# Minibinder edits against a bacterial acyl carrier protein

The target is a bacterial acyl carrier protein.

Target sequence: MTTTLEGLRAILVKDYQLDPDAVTLDAPLEGLGIDSLGVAELMFTVEDQFRIRLSPDAVPLTTVGDVVRHIDELTAMQHGGDAQIGVVMMESSCVR

Starting binder sequence: SRRERRRYARERFSFLLNLLVELPRSEMRDFLRLFGRRLKKVLGISEERVEELLERLEEILERYYRNGRLPPESIEEILDEFDEVFDEIFNQ

Modelled complex:
């Protein structure tokens, strides 16, 4: 099982070309070069990967740790932390 | 369902609005384009319908800007107008 931080780090390394060693819980997103538009794009990627629905009452996300905590809170509220498979957009992968 | 599609779109727009209130007006169009790409990707909405929606949303947002910023107290009114515009474009 991949932790939330490990999953988020993989996104940041792959999609934002960041050094994995720079992705720490205390790292500010601005310090990683992620501006507000990048935060919005990141959160949509997070929604897809973690199978969560973002809250309309989003709070400011300043650090990597803030994002991890937000993901964990939403996962617990929406899935109880166990039902991740087959929740969203599995149609074409099931044909074969 | 169509109700689920509207609810999803509204929630994503609300999320973006909360980010947008921290930003100057110059960032608005980039956020709207991101929103449109998200709707096309997840909901399969045609580019023509999304462009129509984004034009209407830009007109809405421009009316609420004050001193180059979007007031956070305006978000609920903006979302009410969003619902009306979405229904006009996608529901009958």
């Amino acid at each position: 099982m991949t932790t939330t931080l490990e999953g988020l780090r993989a996104i940041l390394v792959k999609d934002y070309q960041l050094d994995p060693d720079a992705v720490t819980l205390d790292a500010p997103l601005e310090g990683l070069g992620i501006d507000s538009l990048g935060v919005a794009e990141l959160m949509f990627t997070v929604e897809d990967q973690f199978r969560i629905r973002l809250s309309p009452d989003a709070v400011p996300l300043t650090t990597v740790g803030d994002v991890v905590r937000h993901i964990d809170e939403l996962t617990a509220m929406q899935h109880g932390g166990d039902a991740q498979i087959g929740v969203v957009m599995m149609e074409s992968s099931c044909v074969r | 369902s169509r109700r689920e599609r509207r609810r999803y779109a509204r929630e994503r727009f609300s999320f973006l609005l909360n980010l947008l209130v921290e930003l100057p007006r110059s960032e608005m169009r980039d956020f709207l384009r991101l929103f449109g790409r998200r709707l096309k990707k997840v909901l399969g909405i045609s580019e023509e319908r999304v462009e129509e929606l984004l034009e209407r949303l830009e007109e809405i947002l421009e009316r609420y800007y004050r001193n180059g910023r979007l007031p956070p107290e305006s978000i609920e009114e903006i979302l009410d107008e969003f619902d009306e515009v979405f229904d006009e474009i996608f529901n009958q």

All structures here are generated by a model, and the effects on binding are predicted from those structures rather than measured.

## p.Asp30Tyr, p.Phe31Asn and p.Val42Thr

The predicted effect of p.Asp30Tyr, p.Phe31Asn and p.Val42Thr on binding is strongly negative. All three lie in binder helix 2. In the parent, here the starting design, Asp30 rests against target Leu37, Phe31 covers target Ser36 and Leu37, and Val42 makes no consistent contact. The mutant cannot be placed reliably on the target, so its contacts are unknown. Losing the nonpolar ring at position 31 may matter, but no edit is isolated and none is kept.

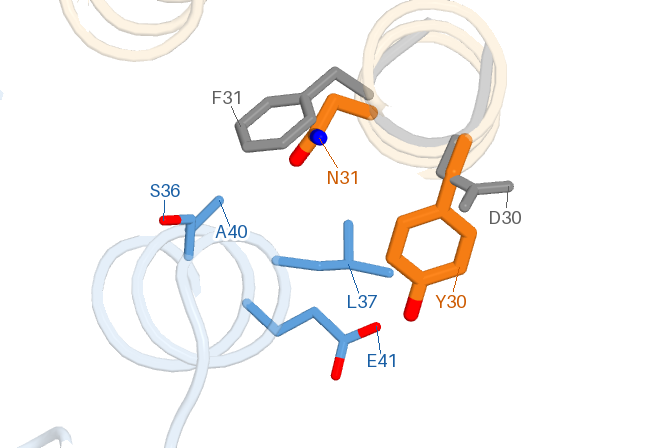
The p.Asp30Tyr and p.Phe31Asn edits, overlaid on the parent's pose near target Ser36, Leu37, Ala40 and Glu41, with old side chains gray, new ones orange and target residues blue. Each close-up shows one of several predicted models, with close polar atoms joined by dashes; the description keeps to bonds found in a majority of the models.

## p.Lys41Tyr

The p.Lys41Tyr variant shows essentially unchanged predicted binding. Lys41, in binder helix 2, forms a salt bridge with target Asp48, which the uncharged tyrosine only grazes. This suggests that the charge pair contributes little. The parent is retained.

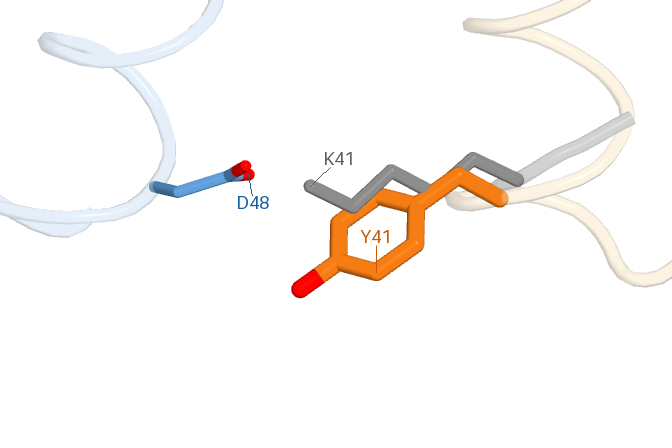
The p.Lys41Tyr edit beside target Asp48.

## p.Arg7Gln

With the parent as the baseline, p.Arg7Gln leaves computed affinity about level. Neither arginine nor glutamine at this site in binder helix 1 makes lasting contact with the target, so removing the charge disturbs no evident interaction. The edit is dropped.

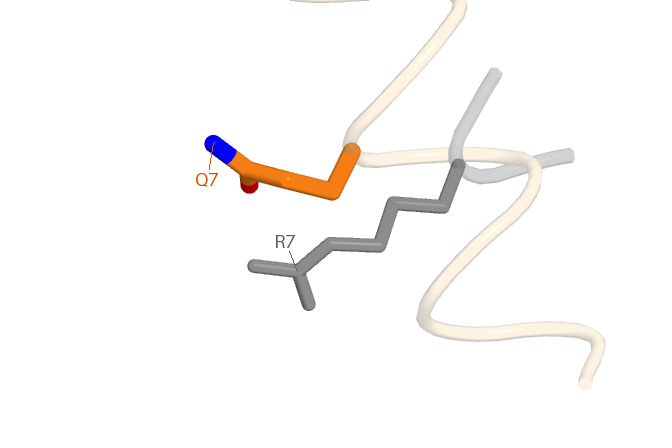
The p.Arg7Gln edit, with no target residue near enough to be drawn.

## p.Phe15Leu

For p.Phe15Leu, the prediction is no appreciable change in binding. Phe15, in binder helix 1, lies against target Met43, Leu54 and Ala58, whereas the smaller leucine only brushes target Ser55 and Pro56. The lost packing would suggest a penalty, so the contacts do not explain the result, although the side chain does remain hydrophobic. Phe15 stays.

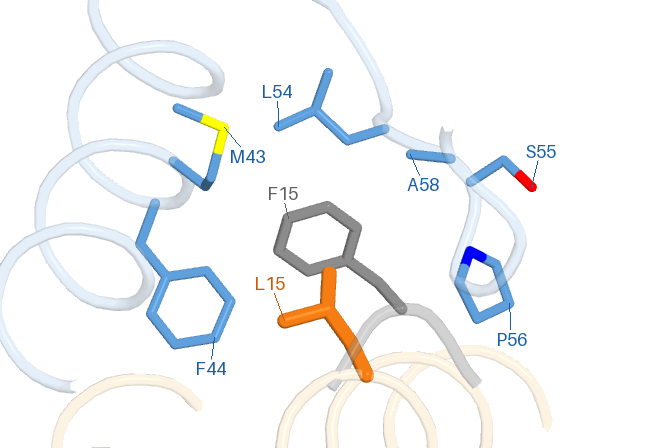
The p.Phe15Leu edit among target Met43, Phe44, Leu54, Ser55, Pro56 and Ala58.

## p.Leu19Ile

The p.Leu19Ile form of the binder is predicted to grip the target much more tightly. Both side chains sit in binder helix 1 against target Ala40. Elsewhere, binder Asn18 gains contact with target Ala58, and binder Arg37 loses its salt bridge to target Glu41. Isoleucine may let the helix settle more comfortably over the small alanine, though these shifts do not clearly account for so large a gain. This mutant becomes the parent.

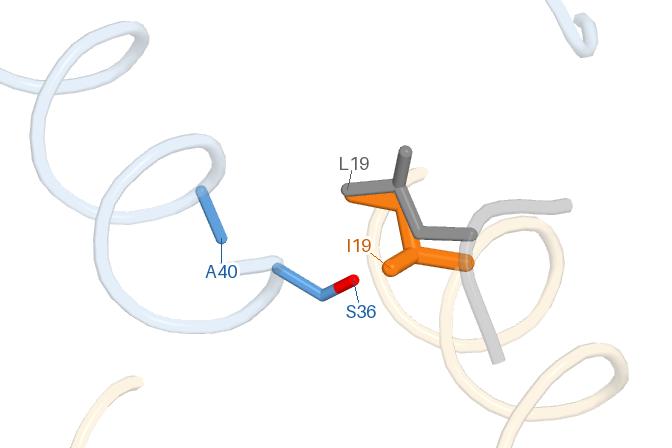
The p.Leu19Ile edit beside target Ser36 and Ala40.

## p.Arg12Thr, p.Ser14Lys and p.Leu54Thr

The combined effect of p.Arg12Thr, p.Ser14Lys and p.Leu54Thr on computed binding is positive. In binder helix 1, Arg12 touches target Phe44 and pairs with target Glu47, but also lies near the like charge of target Arg53. Thr12 keeps only the Phe44 contact. Lys14 still meets target Pro56 but loses the hydrogen bond that serine makes to its backbone. Binder position 54, in helix 3, stays clear of the target.

Binder Tyr8 also gains packing against target Glu47 and Arg53. Relief of charge repulsion and this added packing may outweigh the lost polar bonds, but no single edit can be credited. All three are carried forward.

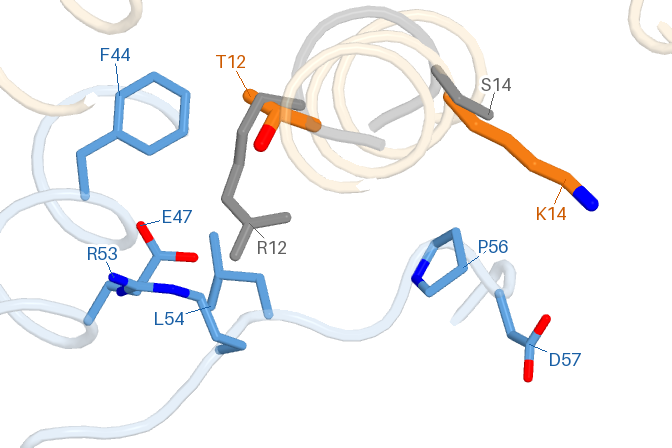
The p.Arg12Thr and p.Ser14Lys edits near target Phe44, Glu47, Arg53, Leu54, Pro56 and Asp57.

## p.Leu16Gln, p.Leu23Glu and p.Arg37Tyr

The variant with p.Leu16Gln, p.Leu23Glu and p.Arg37Tyr shows far poorer predicted binding. In binder helix 1, Gln16 keeps leucine's contact with target Phe44 but brings a polar amide to the ring. Glu23, in the binder loop after that helix, still touches target Ser36 and adds a hydrogen bond to it. In binder helix 2, Tyr37 loses arginine's faint contact with target Glu41.

A new salt bridge joins binder Glu11 to target Arg53. The added polar bonds may not repay the cost of shielding polar groups from water where two leucines sit in the parent, but the edits cannot be separated. The parent is retained.

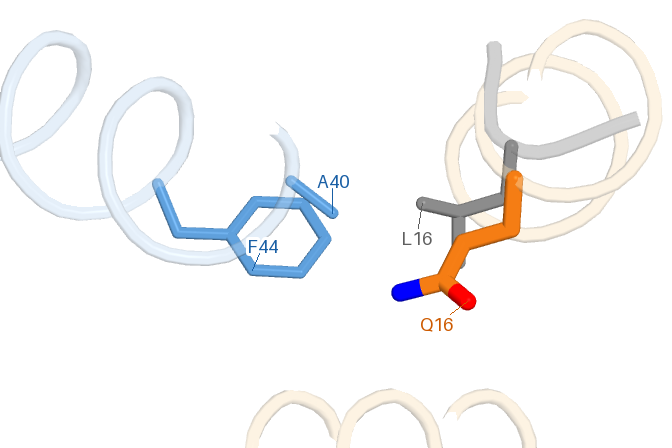
The p.Leu16Gln edit beside target Ala40 and Phe44.

## p.Leu16Ala, p.Arg37Asn and p.Lys41Met

Relative to the parent, p.Leu16Ala, p.Arg37Asn and p.Lys41Met together lower predicted affinity. On the binder, Ala16 falls short of target Phe44, Asn37 no longer reaches target Glu41, and Met41 reduces the salt bridge with target Asp48 to a light touch. Binder Phe31 also loses contact with target Ser36. Since tyrosine is tolerated at binder position 41, the lost packing on Phe44 is a plausible cause, though not an isolated one. None of the edits is kept.

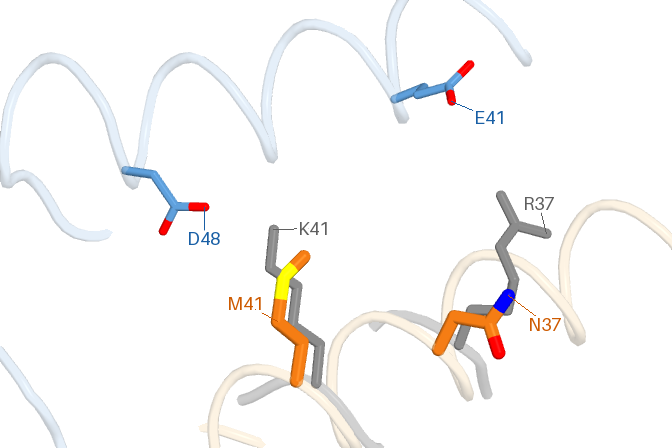
The p.Lys41Met and p.Arg37Asn edits near target Glu41 and Asp48.

## p.Arg5Met, p.Glu11Asp and p.Glu51Arg

For p.Arg5Met, p.Glu11Asp and p.Glu51Arg together, the prediction is little or no change in binding. Binder positions 5, in helix 1, and 51, in helix 3, do not engage the target before or after. Asp11, in binder helix 1, is shorter than glutamate but keeps its charge and its contact with target Pro56. The interface appears largely undisturbed, and the parent stands.

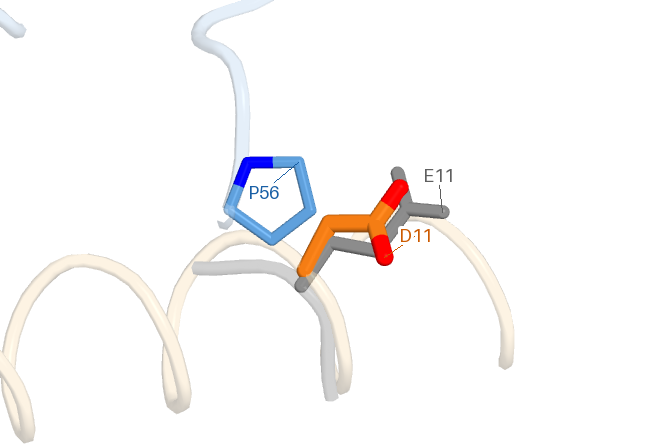
The p.Glu11Asp edit beside target Pro56.

## p.Leu23Phe

The p.Leu23Phe form of the binder is expected to grip the target less tightly. Phenylalanine in the binder loop meets target Ser36, as leucine does, and binder Glu27 gains a hydrogen bond to the same serine. The contacts alone do not explain the decline, but a bulky, rigid ring may fit poorly against this small polar residue. The edit is discarded.

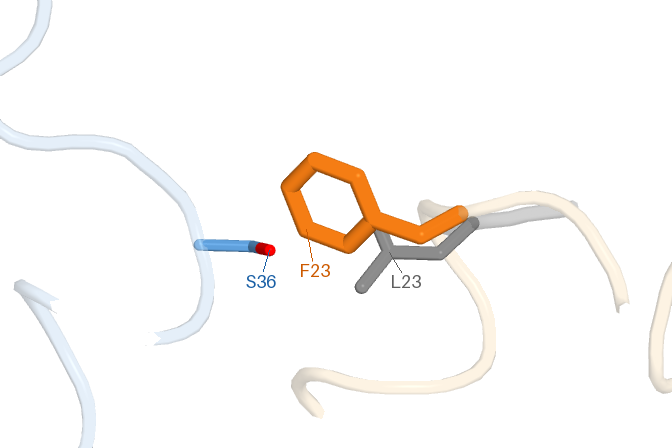
The p.Leu23Phe edit beside target Ser36.

## p.Phe15His

The modelled effect of p.Phe15His on binding is strongly negative. In the current parent, binder Phe15 occupies a hydrophobic patch formed by target Met43, Phe44, Leu54 and Leu61. Histidine keeps only the Leu54 contact and adds a hydrogen bond to the backbone of target Ser55. Leucine also loses contacts here but is tolerated in the starting design, so histidine's polarity is a likelier problem than lost packing alone. Phe15 is retained.

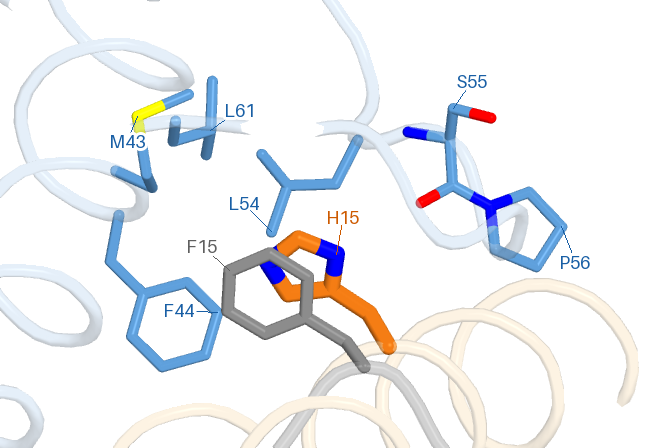
The p.Phe15His edit among target Met43, Phe44, Leu54, Ser55, Pro56 and Leu61.

## p.Leu23Val

The p.Leu23Val variant shows better predicted binding. Leucine in the binder loop rests against target Ser36, while the shorter valine hardly reaches it. Together with the phenylalanine result, this suggests that less bulk here lets the rest of the interface seat more easily. This mutant becomes the parent.

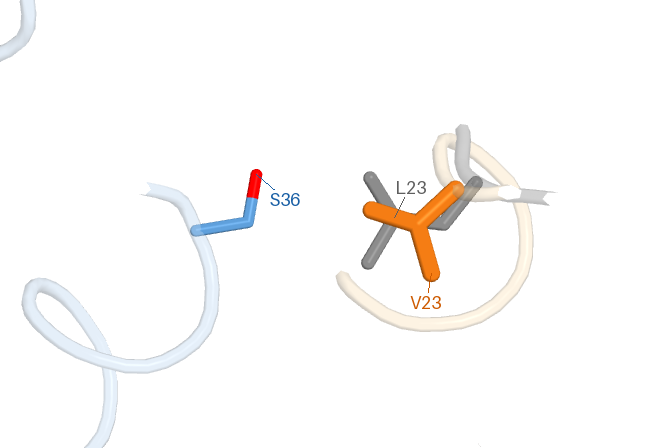
The p.Leu23Val edit beside target Ser36.

## p.Arg7Gln with Val23 in place

Against the new parent, p.Arg7Gln keeps predicted affinity near baseline. Binder Arg7 has no lasting target contact, while Gln7 skims target Arg53, and binder Phe15 loses its contact with target Leu61. As in the starting design, position 7 appears peripheral. The edit is not adopted.

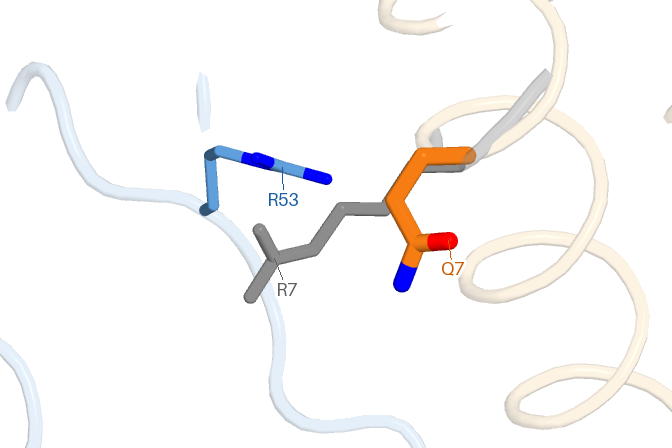
The p.Arg7Gln edit near target Arg53.

## p.Lys41Ile

For p.Lys41Ile, the model gives no real change in binding. Isoleucine in binder helix 2 removes the salt bridge to target Asp48 and makes no consistent contact of its own. Binder Arg38 also pairs with Asp48 in the parent, which may make the lysine redundant. The parent is retained.

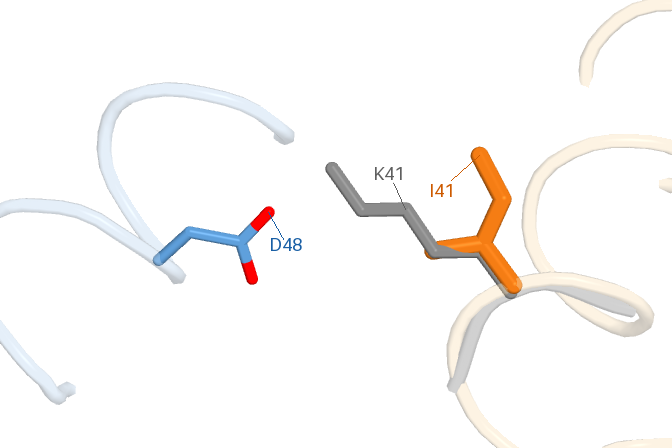
The p.Lys41Ile edit near target Asp48.

## p.Lys41Val

The p.Lys41Val form of the binder is predicted to grip the target about as tightly as the parent. Valine likewise gives up the salt bridge and stays clear of target Asp48. Three uncharged side chains of different sizes are thus tolerated at binder position 41, consistent with a charge pair worth little more than its partners' interactions with water. Lys41 stays.

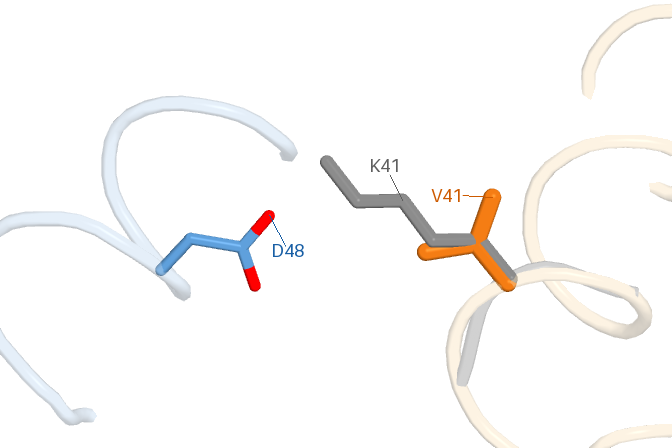
The p.Lys41Val edit near target Asp48.

## p.Lys14Ile

The computed effect of p.Lys14Ile on binding is neutral. Isoleucine in binder helix 1 meets target Pro56 as lysine does, and binder Phe15 gains contact with target Ala40. The proline ring probably needs only a nonpolar surface, which either isoleucine or the carbon chain of lysine can supply. The edit is not carried forward.

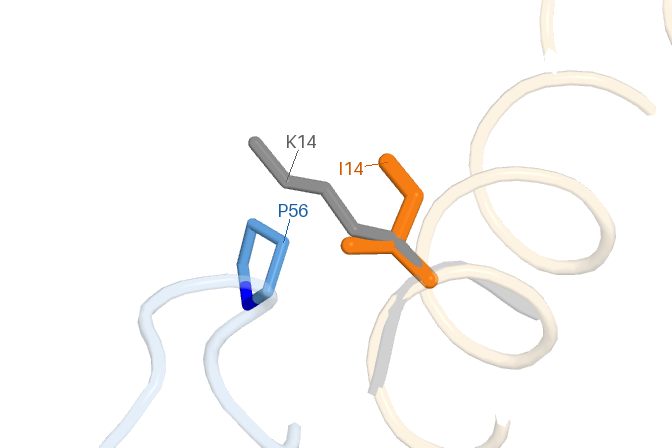
The p.Lys14Ile edit beside target Pro56.

## p.Leu16Tyr

The p.Leu16Tyr variant shows much poorer predicted binding. Binder Leu16 lies against target Phe44, but tyrosine, despite its aromatic ring, makes no lasting contact with the target. The larger side chain may not fit the space that leucine fills. This single edit isolates the position and agrees with the declines in the mutants containing Gln16 or Ala16. Leu16 is retained.

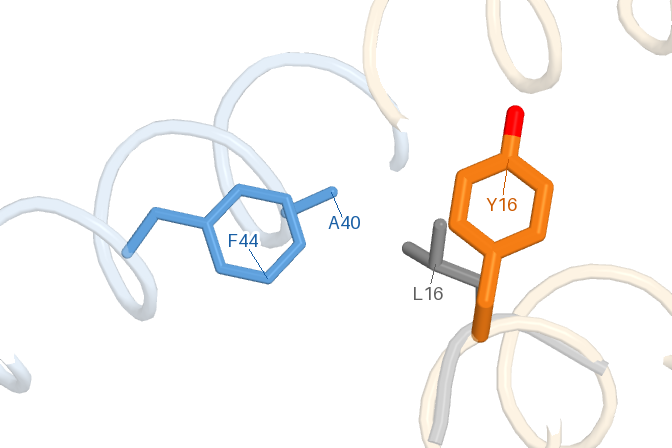
The p.Leu16Tyr edit near target Ala40 and Phe44.

## p.Ile19Met

With the parent as the baseline, p.Ile19Met leaves expected affinity about the same. Binder Ile19 touches target Ala40, while the longer methionine also reaches target Ser36 and Val39. The wider contact brings no evident gain, perhaps because a flexible chain is costly to hold still. Methionine's performance also suggests that isoleucine's branching is not essential, leaving the advantage over leucine unexplained. Ile19 stays.

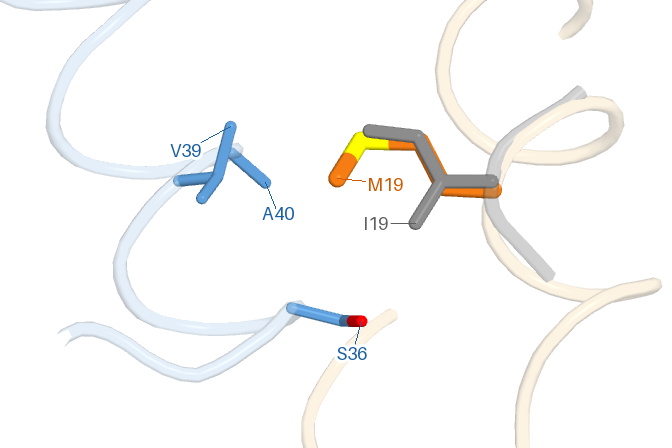
The p.Ile19Met edit beside target Ser36, Val39 and Ala40.

## The resulting design

The best design carries p.Arg12Thr, p.Ser14Lys, p.Leu19Ile, p.Leu23Val and p.Leu54Thr. It is predicted to bind far better than the starting design, and its interface is modelled with confidence.

Final binder sequence: SRRERRRYARETFKFLLNILVEVPRSEMRDFLRLFGRRLKKVLGISEERVEELTERLEEILERYYRNGRLPPESIEEILDEFDEVFDEIFNQ

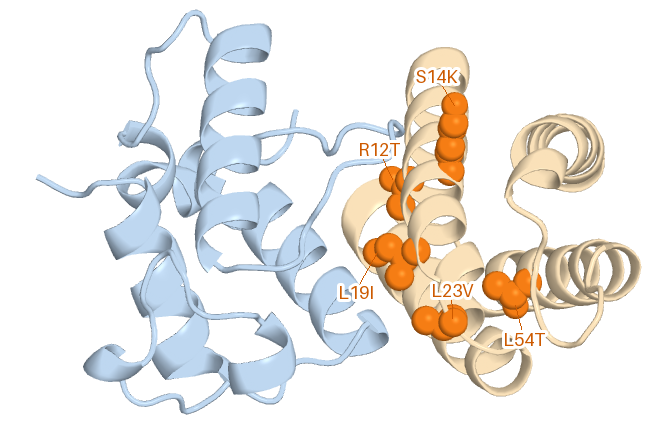
The whole final complex, with the target pale blue, the binder pale orange and side chains that differ from the start shown as orange spheres.

## What the target wants from a binder

The predictions favor a well-fitted hydrophobic face on binder helix 1. This means phenylalanine at position 15 against target Met43, Phe44, Leu54 and Leu61 (leucine is tolerated in the starting design), leucine at 16 against target Phe44, and isoleucine or methionine at 19 over target Ala40. In the binder loop, a small nonpolar residue such as valine suits position 23 near target Ser36. Threonine at binder position 12 avoids a like charge beside target Arg53, though its benefit is seen only alongside other edits.

In binder helix 2, Phe31 and Leu34 cover target Leu37 and its neighbors, and Arg38 pairs with target Glu47 and Asp48. Binder Tyr8 and Asn18 add hydrogen bonds to target Glu47 and the backbone of target Pro56. These persist in the final model, but none is tested alone. Binder positions 7, 14 and 41 accept the single replacements tried.

The predictions disfavor histidine at binder position 15, tyrosine at 16 and phenylalanine at 23. Combined edits also caution against shrinking Leu16 or putting polar residues at 16, 23 or 31. Overall, they favor nonpolar side chains of the appropriate size over extra hydrogen bonds or salt bridges.